Variants of a minibinder against bacterial propionyl-CoA carboxylase

The target is bacterial propionyl-CoA carboxylase: MTYEVTIDGKLHRVELTRGRDGLAVTIDGKPVAVDAVLAERDVLSLLVDGRSYDIKREQTASDDAHMHIIVRGISFTAEVRDPRSYRSRQAATGGAASGPKKLVSPMPGKVVRILAPAGTHVEAGQGVVVVEAMKMQNEIKSPKAGVVQRIAVAEGAAVESGAILAIVE

Starting binder: GEWPPSPEILVYAYLAFPAMRALAEGYSPEEEIEYIIRALERHVRRVRRERGKRRLLRMLRRALRELKRARQ

A model of the two together, with the target as the first chain:
């Protein structure tokens, strides 16, 4: 996965790949050894070069392209582009989809919002259901363009790991 | 001490939230829970060695307890 991140007007190209025990990261072609885990919904624990950082994300407008983070009490703003969102929108214009896709919950949690109700047309990568677990909000996205055939859960419902949340045709 | 943070730290901090979501898409629900538990345990062990990190340590320990209780 490749992301473009702009900080203080300077563009950085970041590649993320899944390794055996986490993420393999390169920044501008240079490998970076990092270890990260969410401590809370908006607080990240980050280990870099044996040093610990607590990174807090400020909740602002719903624009995922611009993020505000706090590092050691200082606020920074960055623009982050997710190429999957861009490619997903372009693929939706031309994609003949495979069969129905079941959207499942990755862990036990609570359904906090239905973003795309049954009958709604969605693009690949568009959020359909939000599940909150362990103070983490997980936006469950459609893997393809299609129509939400069914929402199998109600807002406020408790769900278990693997529970079917929605079906996209 | 060191300020401002290096560009690598800032870039990773901005990507970590979407990166954790993308990583989860590559695991089954069970694999994801185990990965997160192992990561939390690793971070607790490292963070408890650092001065001035008591608040973060409490958050990590709470998250670990809650996740272990949710696992059967």
């Amino acid at each position: 996965m490749t992301y473009e991140v702009t900080i203080d007007g300077k563009l950085h190209r970041v590649e993320l790949t899944r390794g055996r025990d986490g993420l393999a990261v390169t920044i501008d072609g240079k490998p970076v050894a990092v270890d990260a885990v969410l401590a809370e919904r908006d607080v990240l624990s980050l280990l870099v070069d044996g040093r610990s950082y607590d990174i807090k994300r400020e909740q602002t407008a719903s624009d995922d392209a611009h993020m505000h983070i706090i590092v050691r009490g200082i606020s920074f703003t960055a623009e982050v582009r997710d190429p999957r969102s861009y490619r997903s929108r372009q693929a939706a214009t031309g994609g003949a989809a495979s069969g129905p896709k079941k959207l499942v919950s990755p862990m036990p949690g609570k359904v906090v919002r239905i973003l795309a109700p049954a009958g709604t047309h969605v693009e690949a990568g568009q959020g359909v259901v939000v599940v909150e677990a362990m103070k983490m909000q997980n936006e469950i996205k459609s893997p393809k363009a299609g129509v939400v055939q069914r929402i199998a859960v109600a807002e406020g419902a408790a769900v278990e790991s693997g529970a079917i949340l929605a079906i996209v045709e | 001490g060191e300020w401002p943070p290096s560009p690598e730290i800032l870039v990773y901090a901005y990507l970590a939230f979407p990166a954790m979501r993308a990583l989860a898409e590559g695991y089954s629900p069970e694999e994801e829970i185990e990965y997160i538990i192992r990561a939390l345990e690793r971070h607790v062990r490292r963070v408890r060695r650092e001065r001035g990190k008591r608040r973060l340590l409490r958050m990590l320990r709470r998250a670990l307890r809650e996740l272990k209780r949710a696992r059967q």

All structures and outcomes here are computed predictions, and nothing has been measured.

Q: What is the predicted effect on binding of valine in place of the binder's Phe17, with tyrosine in place of Lys53?

A: Decline, and a large one. In the parent sequence, the best design so far, Phe17 on helix 1 lies against target Leu38, Leu44 and Met67, while Lys53 forms a salt bridge with target Asp54. The variant cannot be placed reliably, and both changes are dropped.

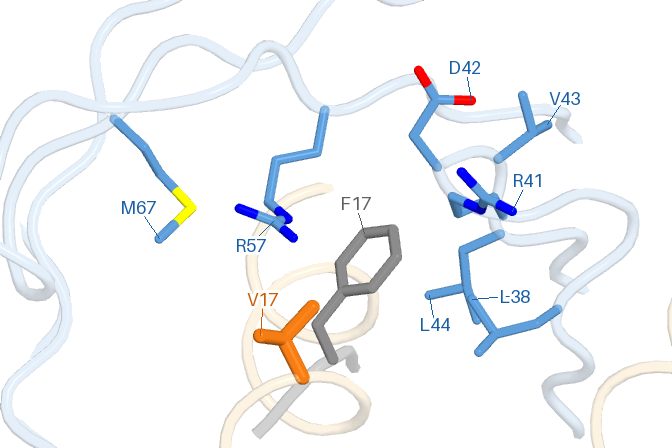
Valine in place of Phe17 near target Leu38, Leu44 and Met67, with the old side chain gray, the new one orange and target residues blue. Dashes in these pictures mark polar contacts in a single prediction; the text follows the consensus of the predictions, so the two can differ.

Q: Is the binder improved by aspartate in place of Ala39 and tyrosine in place of Leu60?

A: It appears not; predicted binding worsens sharply. Ala39 on helix 2 touches target Val37, and Leu60 on helix 3 meets target Ala39 and Ser45. Charge or bulk may fit poorly there, since no dependable complex emerges. Neither change stays.

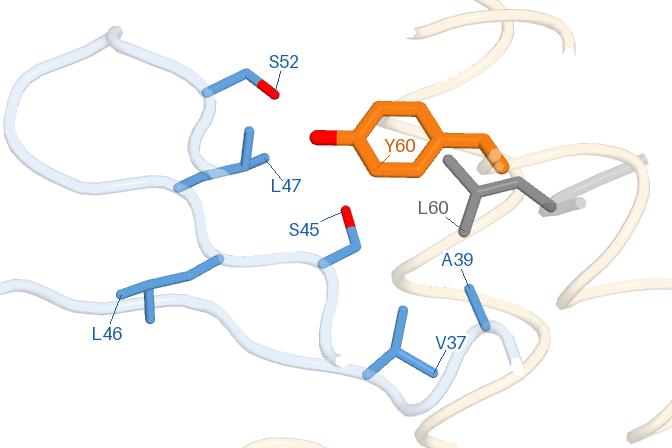
Tyrosine in place of Leu60, overlaid on the parent's pose near target Ala39 and Ser45.

Q: Could you tell me whether alanine in place of Leu15 improves affinity?

A: No, predicted affinity is about steady. This helix 1 position loses target Val5 but keeps Tyr3 and Val14, so leucine's extra bulk seems dispensable. The parent sequence stands.

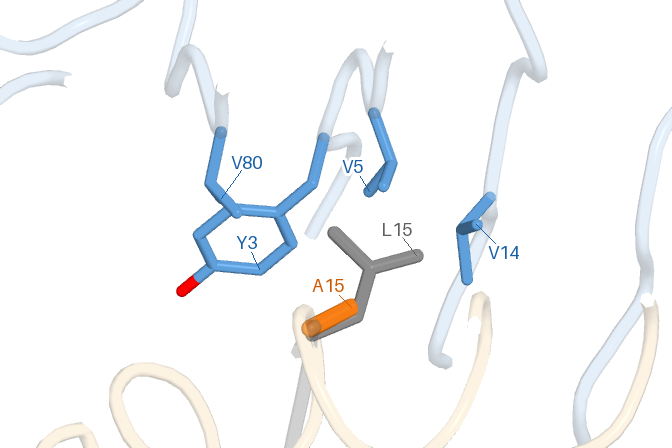
Alanine in place of Leu15 near target Tyr3, Val5 and Val14.

Q: Should I worry about lysine in place of Arg21 and tyrosine in place of His43?

A: Yes, binding is predicted to worsen greatly. Arg21 has no lasting target contact, but His43 on helix 2 hydrogen-bonds to target Asp35 and Ser45, making its loss the likelier cause. The variant has no trustworthy bound structure and is discarded.

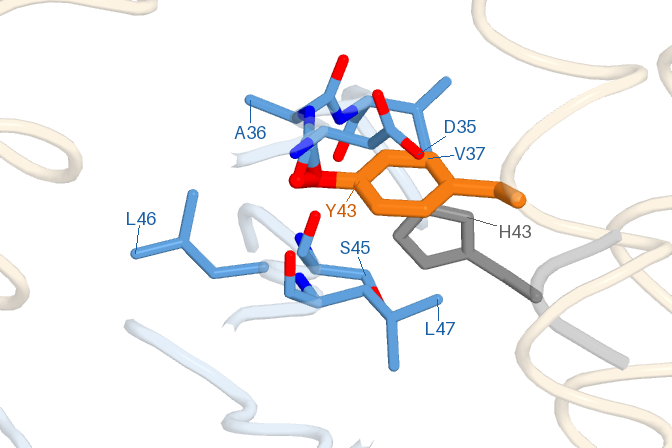
Tyrosine in place of His43 near target Asp35 and Ser45.

Q: Assume tyrosine in place of Arg42. Is binding predicted to drop?

A: Yes, it is predicted to drop. Tyrosine touches target Asp35 and Leu47 from helix 2, but a neutral ring cannot reproduce arginine's salt bridge with Asp35. That probably explains the loss, and Arg42 stays.

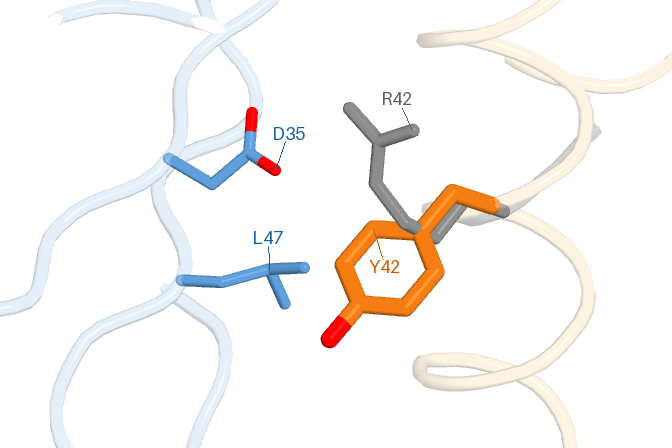
Tyrosine in place of Arg42 near target Asp35 and Leu47.

Q: I'm curious: with leucine in place of Tyr12 and tyrosine in place of Ala13, is the target bound more firmly?

A: No, about as firmly, by prediction. On helix 1, Leu12 trades target Ala36 and Leu46 for Ile27 and Val32, while Tyr13 reaches beyond target Ile55 to Leu46, Tyr53 and Val71. Binder Pro5 loses target Val71 and Phe76, so gains and losses may cancel. The pair is not kept.

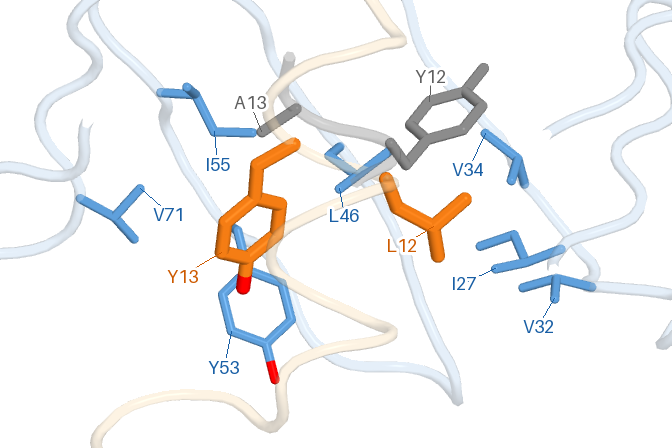
Leucine in place of Tyr12 and tyrosine in place of Ala13 near target Ile27, Val34, Tyr53 and Ile55.

Q: What verdict describes the predicted consequence of valine in place of His43?

A: Decline, a steep one, with no reliable placement on the target. Valine cannot make histidine's side-chain hydrogen bonds to target Asp35 and Ser45, and this lone change suggests they matter. His43 remains.

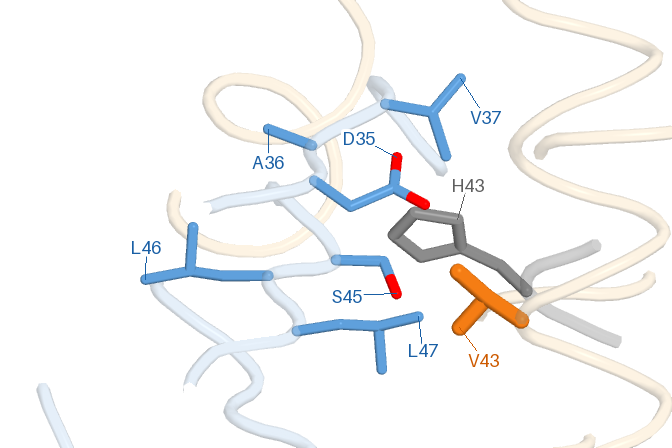
Valine in place of His43, overlaid on the parent's pose near target Asp35 and Ser45.

Q: Is the binder improved by phenylalanine in place of Trp3 and aspartate in place of Leu67?

A: It appears not; modelled binding is far worse, and the bound arrangement is uncertain. Loop residue Trp3 rests on target Val71, Arg72 and Ile74. Leu67 has no steady target contact, though a charge there might disturb helix 3. Either change could be responsible, and both are dropped.

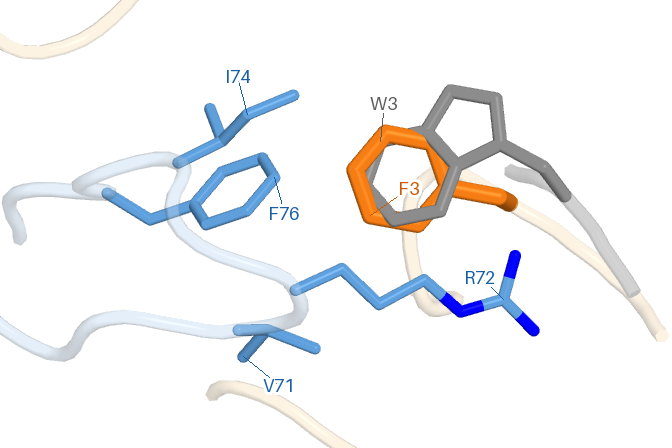
Phenylalanine in place of Trp3 near target Val71, Arg72 and Ile74.

Q: Would you tell me whether proline in place of Glu2, with leucine in place of Tyr12, improves affinity?

A: Yes, predicted affinity improves. Leu12 sits among target Val25, Ile27, Val34, Leu46 and Val48, an aliphatic patch that plausibly suits it. Glu2 only grazes target Arg51 and Arg72, and Pro2 makes no steady contact. The credit cannot be divided, and both enter the parent sequence.

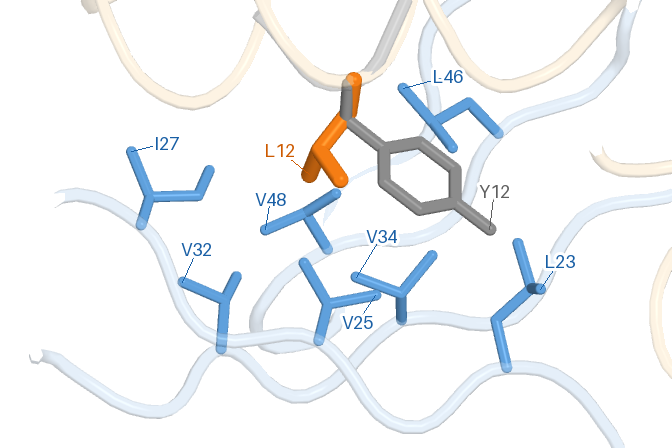
Leucine in place of Tyr12 near target Val25, Ile27, Val34 and Leu46.

Q: Is leucine in place of His43 anything to worry about?

A: Yes, binding is predicted to fall steeply, with no convincing complex. Leucine is near histidine in size but offers target Asp35 and Ser45 no polar group, so filling the space seems insufficient. His43 stays.

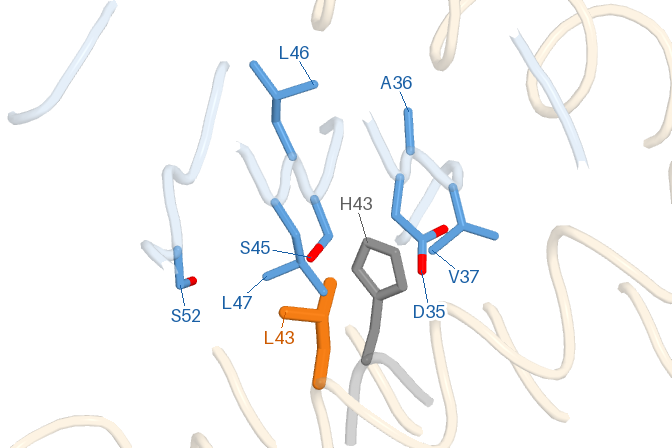
Leucine in place of His43, overlaid on the parent's pose near target Asp35 and Ser45.

Q: Suppose the current parent sequence gets alanine in place of Leu15. Is binding predicted to drop?

A: No, it is predicted to rise, and Ala15 is kept. Leucine touches target Tyr3, Val5, Val14, Leu16 and Val80, and alanine only Val14. Elsewhere, binder Pro2 gains target Arg51 and Tyr53, and binder Glu8 gains target Val32. The helix may settle differently, though the contacts do not clearly explain why this change is neutral in the earlier step.

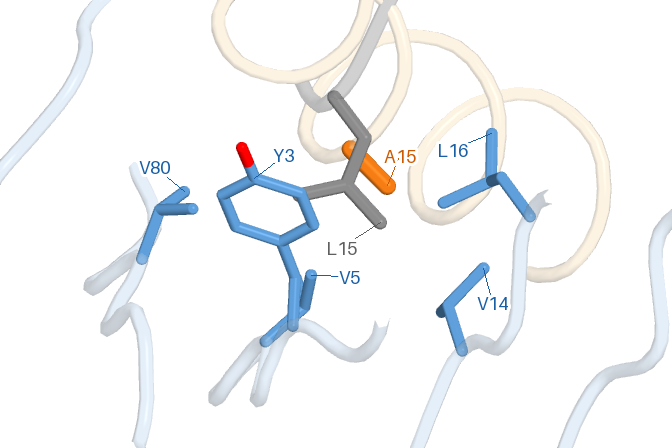
Alanine in place of Leu15 near target Tyr3, Val14 and Leu16.

Q: Do methionine in place of Ala13 and glutamine in place of Glu32 leave the target bound more firmly?

A: No, less firmly, by prediction. Met13 adds contacts with target Tyr53, Ile69 and Val71, but binder Pro5 loses that valine, and Gln32 on helix 2 gives up a salt bridge with target Arg18. Crowding or the lost charge could be the cause. Neither change is kept.

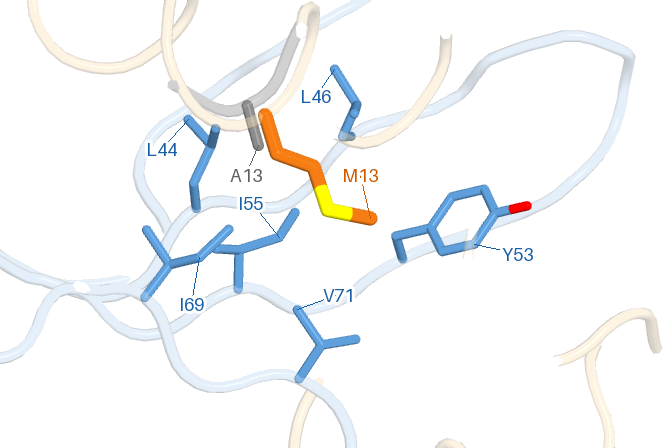
Methionine in place of Ala13 near target Tyr53, Ile55, Ile69 and Val71.

Q: What is predicted for binding with methionine in place of Tyr14 and threonine in place of Arg38?

A: Improvement. On helix 1, Met14 lacks tyrosine's hydrogen bonds to the backbone of target Phe76 and Thr77, yet still nestles against both, along with Val5, Met67, Ile69 and Ala78. Binder position 38 has no steady contact either way. The cause is unclear, and both changes join the parent sequence.

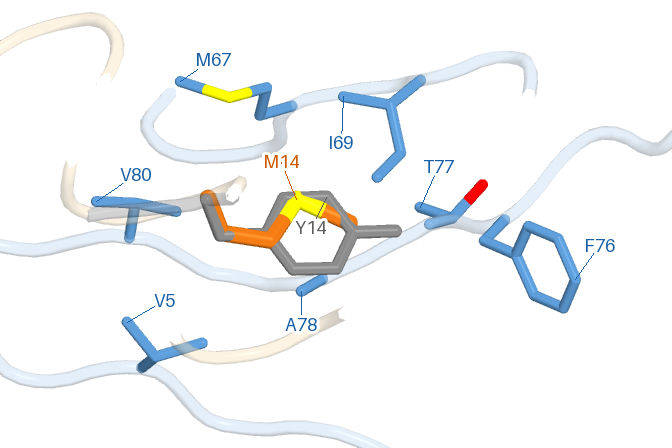
Methionine in place of Tyr14 near target Met67, Ile69 and Phe76.

Q: Is the binder improved by tryptophan in place of Pro2 and isoleucine in place of Ala19?

A: It appears not; predicted binding is much worse. Trp2 reaches target Tyr53 and Arg72, and Ile19 keeps alanine's contact with target Leu16. However, binder Phe17 loses target Ile69 and binder Met20 loses target Leu23, suggesting that added bulk shifts helix 1. Both changes are dropped.

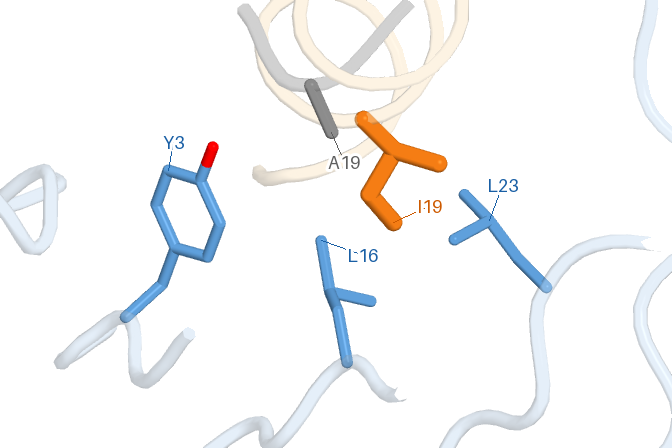
Isoleucine in place of Ala19 near target Tyr3, Leu16 and Leu23.

Q: May I ask whether alanine in place of Met14 improves affinity?

A: No, computed affinity stays roughly level. Of methionine's partners, alanine keeps only target Val5, while binder Ala13 picks up target Ile69. A long side chain seems optional here, though Met14 remains.

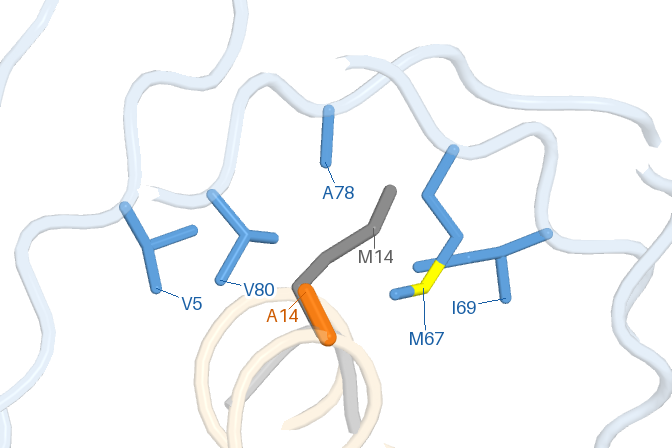
Alanine in place of Met14 near target Val5, Met67 and Ile69, with the parent overlaid on the new pose.

Q: Should arginine in place of Glu32 and leucine in place of Glu50 concern me?

A: Yes, binding is predicted to worsen. Arg32 forfeits the salt bridge with target Arg18, and Leu50, in a loop, merely brushes target Ser52, to which glutamate hydrogen-bonds. Either polar loss could matter, and both glutamates stay.

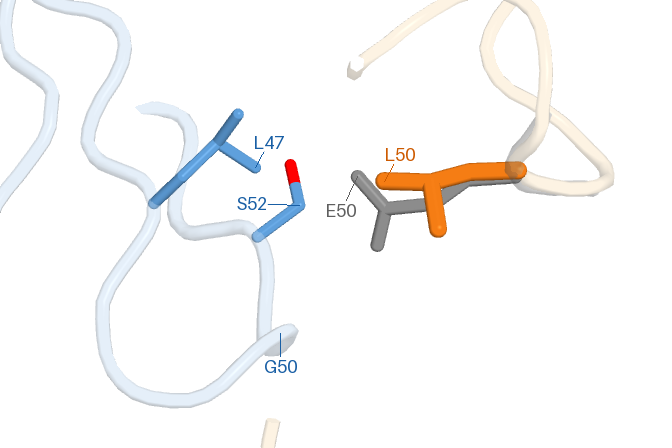
Leucine in place of Glu50 near target Leu47, Gly50 and Ser52, with the parent overlaid on the new pose.

Q: Assume arginine in place of Phe17 and methionine in place of Arg46. Is binding predicted to drop?

A: Yes, a large drop is predicted. Arg17 loses the ring's contacts with target Leu38, Leu44, Ile55, Met67 and Ile69, and brings a positive charge close to target Arg57. Met46 preserves contact with target Leu47, so position 17 is the likelier culprit. Neither change is kept.

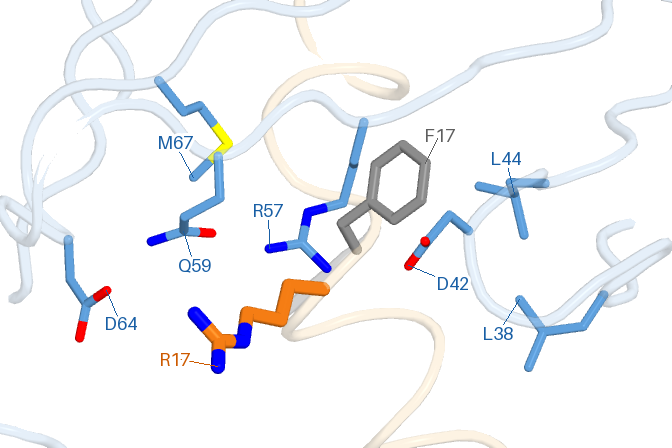
Arginine in place of Phe17 near target Leu38, Leu44 and Arg57.

The best design carries Pro2, Leu12, Met14, Ala15 and Thr38. It has a confidently modelled interface and is predicted to bind far better than the start.

Final sequence: GPWPPSPEILVLAMAAFPAMRALAEGYSPEEEIEYIITALERHVRRVRRERGKRRLLRMLRRALRELKRARQ

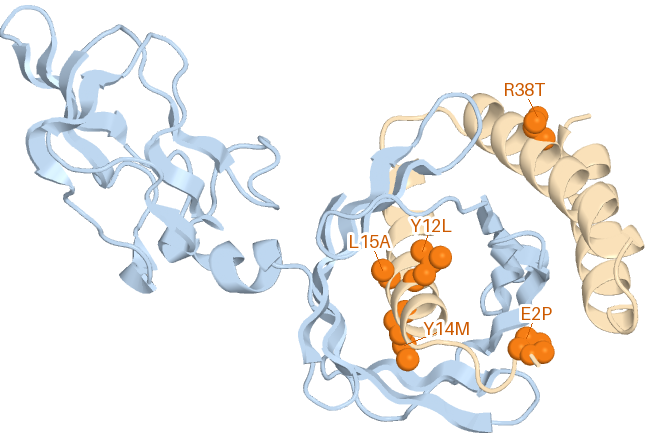
The final complex, with the target pale blue, the binder pale orange and side chains that differ from the start as orange spheres.

The predictions favor a hydrophobic face on binder helix 1 against the target's strands, with aromatic Phe17, aliphatic Leu12 and small residues at 15 and probably 13 and 19. Position 14 accepts methionine or alanine. Much of this rests on paired changes, so individual roles remain inferences.

Beside that face, they favor specific polar partners, most clearly binder His43 for target Asp35 and Ser45, and binder Arg42 for target Asp35. Binder Glu32 and Glu50 probably help by pairing with target Arg18 and Ser52, and binder Trp3, Ala39 and Leu60 are safest left alone. The predictions argue against nonpolar replacements for His43, broken salt bridges, positive charge beside target Arg57, and bulk added merely to gain contacts.